The binder covers a surface of helices and strands that mixes charged side chains with exposed aromatic rings. This surface belongs to the single-stranded nucleic acid binding R3H domain-containing protein (spoIIIJ-associated protein) from Bacteria candidate phyla, and the binder is a nanobody.

Target sequence: MKIQEYLEKLIKHLGVEDDFEIVLEETDDRLKIAITVPSSDVALLIGNHGETLEALELLTKLSFKDDFVGKRIMLDVNEYRAALENRLKEKAISMAQLVLETKEAQEMYGLNSYERFLVHSVLAEDESLSGIESVSEDRDEERVLVIKLKEA

Starting nanobody: QVQLQESGGGLVQAGGSLRLSCAASEHTYDLYLMGWFRQAPGKEREFVAAIFLENDSTYYADSVKGRFTISRDNAKRTQYLQMSSLKPEDTAVYYCAASDRAGDLYSSREYGYWGQGTQVTVSS

A model of the two together, with the target as the first chain:
């Protein structure tokens, strides 16, 4: 596999010696690449604020754009992106529970588009939060996600 | 660029059913969300349903939950809105929409690709 050999060489060049795993999951419209390295090596692939991971993903996309036409290439290392997503979802649920308890709206700031989607989706999927709605609003220079009670 | 084409609209009696289809151009692999919005005369375009294309999770406006079902056939690059127990209040132009990013799934501004709309009229 050409893409797997590319990633193996790149990971080794970044300083990861042995005992890593690459799992490729291909669908009609996605190629998901899950890399598992020893915990002591994770920072080599993640970098500050995920910047190295973003760069690795970009390099892979550009190197194989003609090999996976029409597919989004997605890269994660030791479930780093999944862990960040789960923390955000937990925060959103906690804030929604506070809304139910206090009856006062709660607001989330500084979320990018995907993060707002995650919050909207987790609140929509939790049956215990059926009285909660979430709305994104423009405020000055940012888009704010508001968690509040549904209107009766 | 992605092009969307709705079909399946028409006139139906209250309590009836209708299935809308939305066919996407062959270049749909960058899409994260597909959905339906509707607009009645004199009203703003409102969210109806959406599907997250990575895992087929579905989301519905409260006014249609339990009556409408969104689904897709990835092989045909088509999404469907099955509408049941139709009410006169469901009368509107229905628009297929898609977004190349996951975001504010309820907001029409999130969706960058739109069909031309198909009329659904529910008579009493």
């Amino acid at each position: 596999m050409k893409i797997q050999e590319y990633l193996e060489k790149l990971i080794k060049h970044l300083g990861v010696e042995d005992d890593f795993e690459i799992v490729l999951e291909e669908t009609d419209d996605r190629l998901k690449i899950a890399i598992t390295v020893p915990s002591s090596d994770v920072a080599l692939l993640i970098g500050n604020h995920g910047e190295t991971l973003e760069a690795l993903e970009l390099l892979t996309k550009l190197s194989f754009k003609d090999d996976f036409v029409g597919k989004r290439i997605m890269l994660d290392v030791n479930e780093y992106r999944a862990a960040l997503e789960n923390r955000l979802k937990e925060k959103a649920i906690s804030m929604a529970q506070l809304v139910l308890e206090t009856k006062e709206a709660q607001e989330m700031y500084g979320l990018n588009s995907y993060e707002r989607f995650l919050v909207h989706s987790v609140l929509a999927e939790d049956e215990s939060l059926s009285g909660i709605e979430s709305v994104s609003e423009d405020r000055d220079e940012e888009r704010v996600l508001v968690i509040k009670l549904k209107e009766a | 660029q992605v092009q969307l084409q709705e079909s399946g609209g028409g006139l139906v009696q209250a309590g009836g059913s209708l299935r809308l289809s939305c066919a996407a151009s062959e270049h749909t692999y960058d899409l994260y969300l597909m959905g339906w919005f509707r607009q009645a005369p004199g009203k703003e375009r409102e969210f109806v349903a959406a599907i997250f294309l990575e895992n087929d999770s579905t989301y519905y406006a409260d006014s249609v939950k339990g009556r409408f079902t969104i689904s897709r056939d990835n092989a045909k690059r088509t999404q469907y809105l099955q509408m049941s127990s139709l009410k006169p209040e469901d009368t509107a132009v229905y628009y297929c929409a898609a977004s190349d990013r996951a975001g504010d799934l309820y907001s029409s501004r999130e969706y960058g690709y739109w069909g031309q709309g198909t009329q659904v009229t529910v008579s009493s």

Every structure and effect described here comes from computational prediction, and none from measurement. Residues are numbered sequentially along each chain, without an antibody numbering scheme. All substitutions are in the binder, and each mutant is compared with the parent sequence, meaning the best design so far.

Q: Binder Tyr29 rests against target Asp29 and Gly70, Leu53 grazes the target, and Asp104 bonds to target Arg116, Ser136 and Arg143. What do Y29L, L53Q and D104Q do together?

A: The mutant ranks far worse and cannot be placed reliably on the target. Losing the charge that pairs with two arginines is a plausible cause, though the three substitutions cannot be separated.

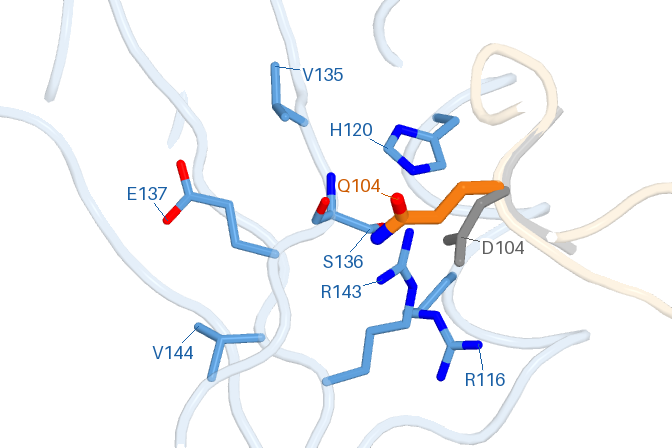
D104Q is laid onto the parent's pose near target Arg116, Ser136 and Arg143, with the old side chain gray, the new one orange and target residues blue. Dashes in these pictures mark polar contacts in a single prediction; the description keeps to bonds found in a majority of the models.

Q: Binder Tyr29 touches target Asp29 and Gly70, while Ala102 in CDR3 lies against target Tyr114 and Phe117 and makes backbone hydrogen bonds. How do Y29F and A102Y fare?

A: Predicted affinity increases, and this becomes the parent sequence. Phe29 keeps target Gly70 and adds a backbone hydrogen bond to target Arg72. Tyr102 loses the backbone bonds but still meets both target rings, perhaps covering more of them than alanine can. Either substitution could supply the gain.

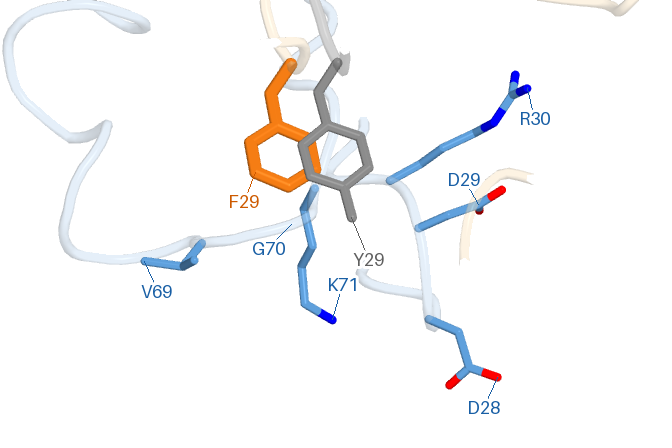
Y29F is shown with target Asp29, Arg30 and Gly70.

Q: Binder Arg109 forms a salt bridge with target Asp138 and lies alongside target Arg143. What is the effect of R109Q?

A: It is predicted to be very harmful. Gln109 makes no lasting contact, which suggests that the salt bridge and packing outweigh any repulsion between the two arginines.

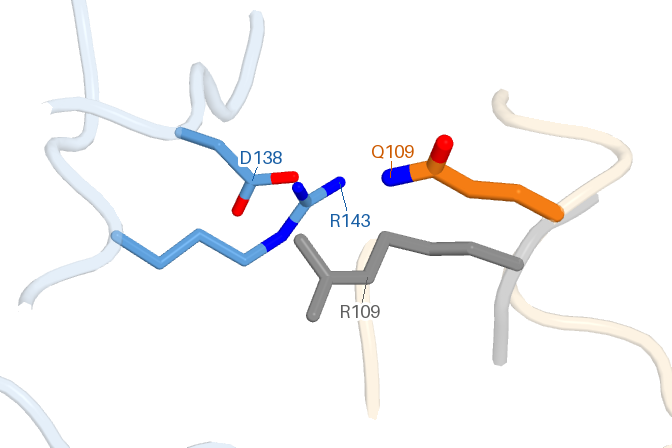
R109Q is shown with target Asp138 and Arg143.

Q: Binder Tyr32 hydrogen-bonds to target Lys61, Phe52 touches target Phe117, and Glu54 meets target Arg30, Arg72 and Met74. What follows from Y32K, F52N and E54D?

A: The set is predicted to be harmless but no better, so the parent sequence stays. Lys32 pairs with target Glu57, Asp54 pairs with target Arg72, and Asn52 still touches target Phe117. The new salt bridges may be offset by Lys32 sitting near target Lys61 and by the loss of binder Phe29's backbone bond.

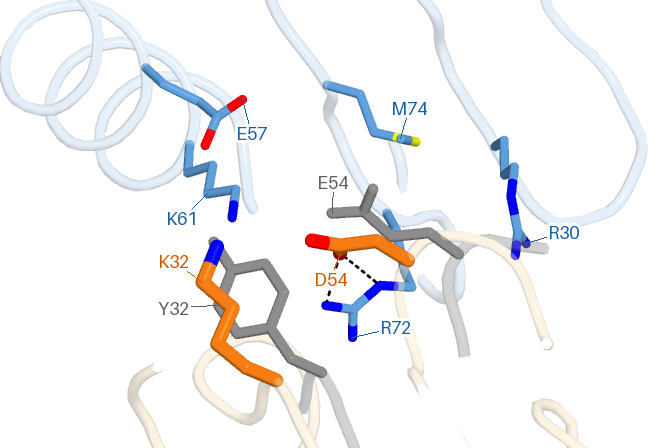
E54D and Y32K are shown with target Arg30, Glu57, Lys61 and Arg72.

Q: Binder Asp104 contacts target Ser136 and Arg143, whereas Leu53 and Glu110 only brush the target. How does a mutant with L53W, D104H and E110Y rank?

A: It ranks far worse, with no dependable binding geometry. Two acids disappear from beside target Arg143, which probably matters, although the bulky tryptophan could also contribute.

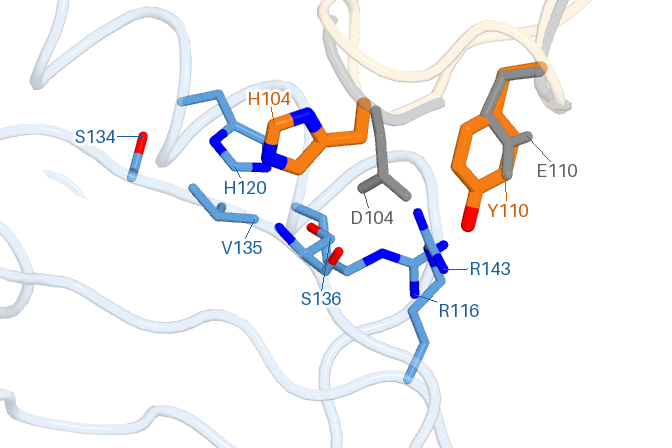
D104H and E110Y are laid onto the parent's pose near target Arg116, Ser136 and Arg143.

Q: Binder Asn55 skims target Arg30, and Tyr59 lies along target Ser121, Ala124 and Glu125, hydrogen-bonding to the last. What happens with N55G and Y59E?

A: Predicted affinity decreases sharply, and the binder's position becomes uncertain. Glu59 would put a negative charge near target Glu125, a likely source of repulsion, and glycine may loosen CDR2.

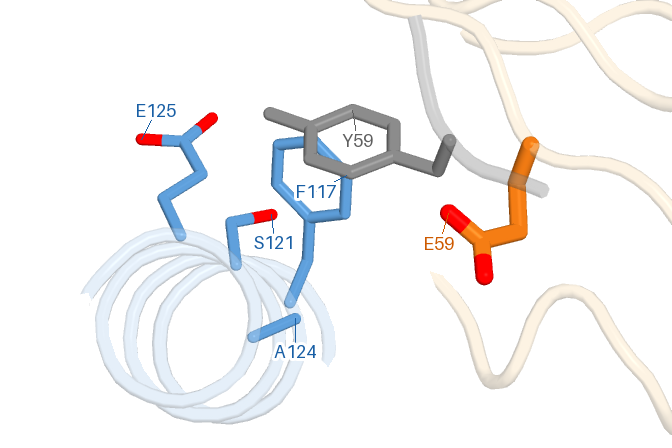
Y59E is shown with target Ser121, Ala124 and Glu125.

Q: Binder Phe29 contacts target Gly70 and Arg72, Tyr32 bonds to target Lys61, and Glu54 sits by target Arg30, Arg72 and Met74. What do F29S, Y32E and E54Y do?

A: The mutant is predicted to bind much more weakly. No trustworthy complex emerges to explain why, but removing a ring from CDR1 and an acid from beside two target arginines could both be costly.

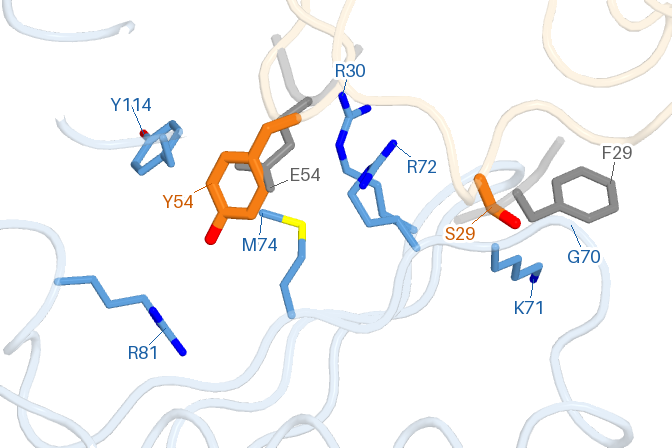
E54Y and F29S are shown with target Arg30, Gly70, Arg72 and Met74.

Q: Binder Glu54 leans on target Arg72 and Met74, Ser107 hydrogen-bonds to target Arg143, and Arg109 pairs with target Asp138. How do E54D, S107D and R109K fare?

A: Together they rank far worse and give no reliable placement. E54D has already appeared in a neutral mutant, so suspicion falls on CDR3. Lysine keeps the charge at position 109 but may lack the reach and flat bonding group of arginine.

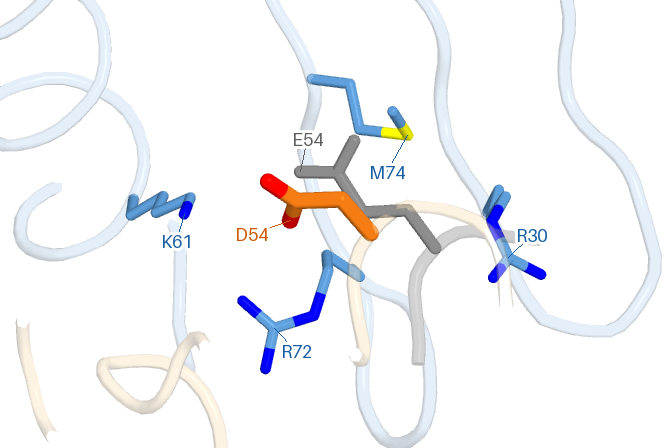
E54D is shown with target Arg30, Arg72 and Met74.

Q: Binder Phe52 sits against target Phe117. What does F52W do?

A: Predicted affinity decreases. Trp52 still touches that ring, and binder Leu105 even gains contact with target Phe117, His120 and Ser121. The contacts do not explain the decline, though the larger side chain may fit awkwardly.

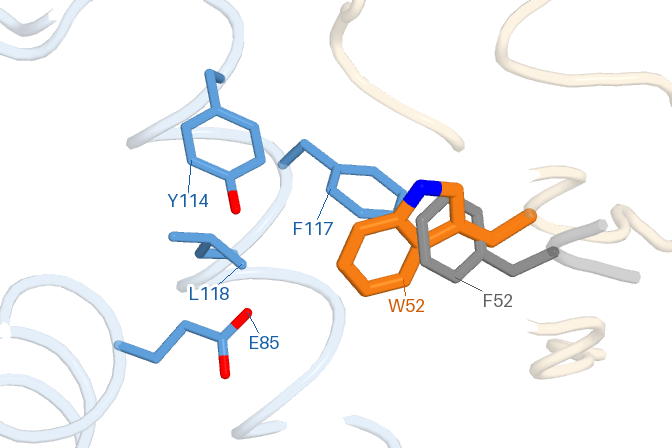
F52W is shown with target Tyr114, Phe117 and Leu118.

Q: Binder Glu54 meets target Arg30, Arg72 and Met74, Leu105 hardly reaches target Phe117 and His120, and Tyr106 touches target His120. What comes of E54D, L105Y and Y106F?

A: This mutant is predicted to bind more tightly and becomes the parent sequence. Asp54 forms a salt bridge with target Arg72, Tyr105 settles against target Phe117 and His120, and Phe106 contacts target Val135 as well as His120. Fuller aromatic packing and better charge pairing may share the credit.

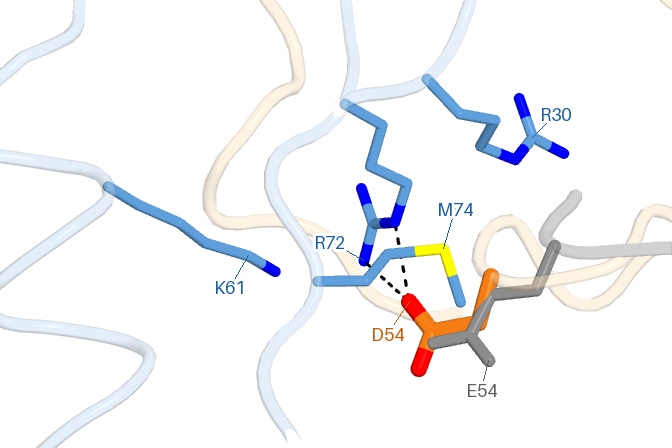
E54D is shown with target Arg30, Lys61, Arg72 and Met74.

Q: Binder Tyr32 now only grazes target Glu57, Lys61 and Arg72, Ser57 brushes target Glu125, and Ser107 has no stable partner. What do Y32K, S57R and S107D do?

A: They are predicted to be helpful as a group, and all are carried forward. Arg57 forms salt bridges with target Glu85 and Glu125. That seems the likeliest source of the gain, since Lys32 sits near like charges and Asp107 scarcely reaches target Arg143. Binder Asp30 also gains a salt bridge with target Lys61.

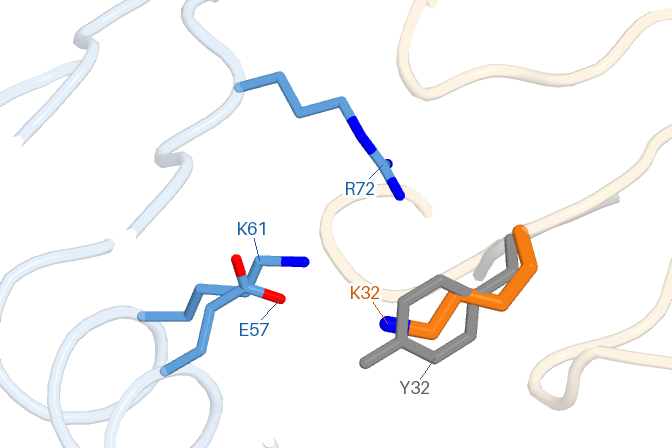
Y32K is shown with target Glu57, Lys61 and Arg72.

Q: Binder Leu33 skims target Phe117, Asp56 pairs with target Arg30, and Asp104 bonds to target His120, Ser136 and Arg143. How does a mutant with L33M, D56S and D104W compare?

A: It ranks far worse, and no convincing complex is found. Two salt-bridging acids are removed, and tryptophan probably suits the polar site of Asp104 poorly.

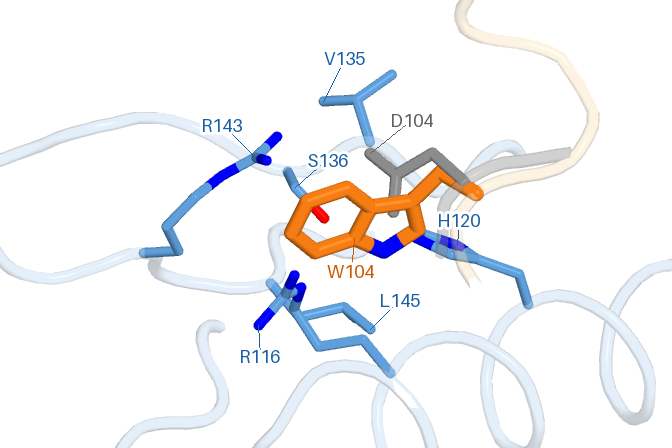
D104W is laid onto the parent's pose near target His120, Ser136 and Arg143.

Q: Binder Phe52 still rests on target Phe117. What is the effect of F52D?

A: The mutant ranks better and becomes the parent sequence. Asp52 keeps the contact, binder Thr28 and Phe29 gain backbone hydrogen bonds to target Arg72 and Lys61 respectively, and binder Lys32 pairs with target Glu54, while a few other contacts lapse. A smaller side chain may let the binder settle differently. That would fit both the decline with tryptophan and the tolerance of asparagine in a combined mutant.

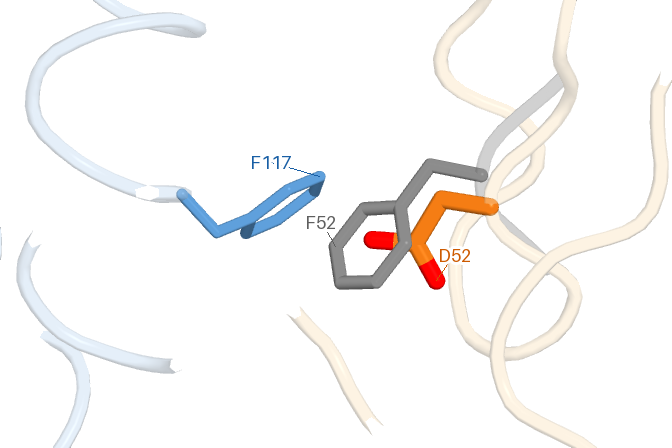
F52D is shown with target Phe117.

Q: Binder Leu53 bonds through its backbone to target Arg72, Asn55 brushes target Arg30, and Asp56 forms a salt bridge with that same Arg30. What happens with L53F, N55T and D56P?

A: Predicted affinity decreases greatly. Phe53 keeps the backbone bond, but Thr55 and Pro56 make only glancing contact, and binder Thr28 and Phe29 lose their backbone bonds. Proline removes the salt bridge and may also distort the loop.

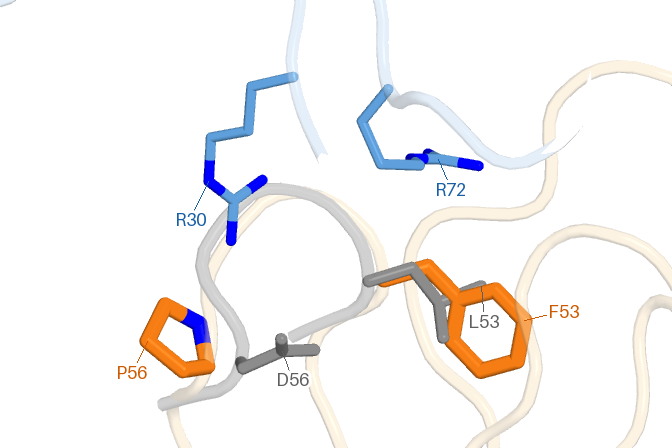
L53F and D56P are shown with target Arg30 and Arg72.

Q: Binder Tyr102 contacts target Ser113, Tyr114 and Phe117, and Phe106 lies against target His120 and Val135. How do Y102W and F106Y fare?

A: The pair is predicted to be harmful. Trp102 keeps the same partners, while Tyr106 trades target Val135 for a hydrogen bond to the backbone of target Ser136. Some CDR1 contacts also vanish, so the added bulk may shift the binder.

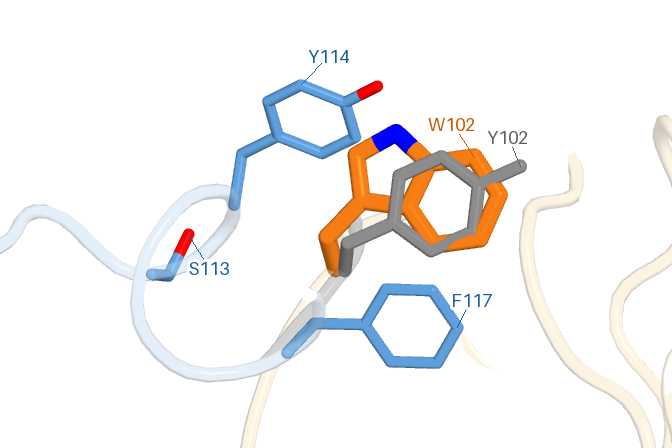
Y102W is shown with target Ser113, Tyr114 and Phe117.

Q: With binder Phe106 resting on target His120 and Val135, what does F106E do?

A: The mutant is predicted to bind far more weakly. Glu106 finds no steady partner, and binder Glu110 loses its salt bridge with target Arg116. Despite the arginines nearby, this spot appears to prefer a nonpolar ring to an acid.

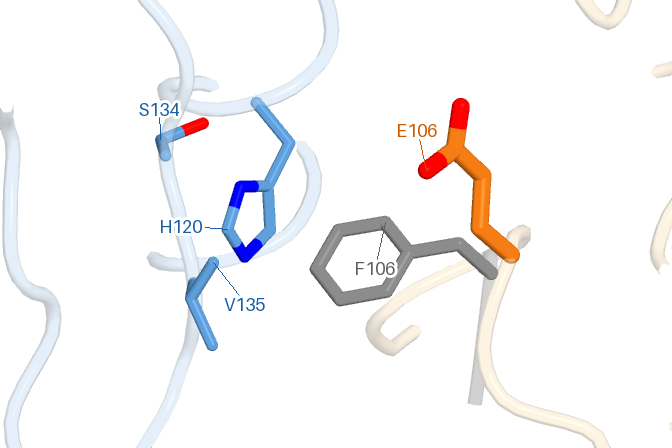
F106E is shown with target His120, Ser134 and Val135.

The best design overall is the parent sequence produced by F52D, which ranks far better than the start. It carries Y29F, Y32K, F52D, E54D, S57R, A102Y, L105Y, Y106F and S107D.

Final nanobody: QVQLQESGGGLVQAGGSLRLSCAASEHTFDLKLMGWFRQAPGKEREFVAAIDLDNDRTYYADSVKGRFTISRDNAKRTQYLQMSSLKPEDTAVYYCAASDRYGDYFDSREYGYWGQGTQVTVSS

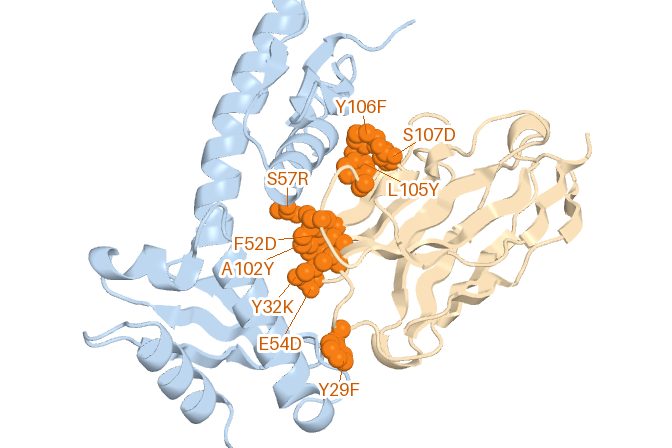
The final complex is shown with the target pale blue, the binder pale orange and the side chains that differ from the start as orange spheres.

Against this target, the predictions favor an aromatic CDR3 flanked by matched charges. Binder Tyr102, Tyr105 and Phe106 cover target Tyr114, Phe117, His120 and Val135. Beside them, binder Asp104 and Glu110 pair with target Arg116 and Arg143, and binder Arg109 pairs with target Asp138. Single substitutions support Phe106 and Arg109 directly. Every mutant lacking Asp104 ranks far worse, though each carries other substitutions too.

In CDR2, the predictions favor a small aspartate at position 52. On evidence from combined substitutions, they also favor acids at 54 and 56 facing target Arg72 and Arg30, arginine at 57 facing target Glu85 and Glu125, and tyrosine at 59 along the target helix. In CDR1, Phe29 ends up against target Lys61, Leu62 and Lys65, and Lys32 pairs with target Glu54 and Glu57.

The predictions argue against tryptophan at binder position 52, glutamate at 106 and giving up Arg109. With less certainty, they also discourage replacing binder Asp56 or Asp104, putting an acid at 59, and enlarging the rings at 102 and 106 together.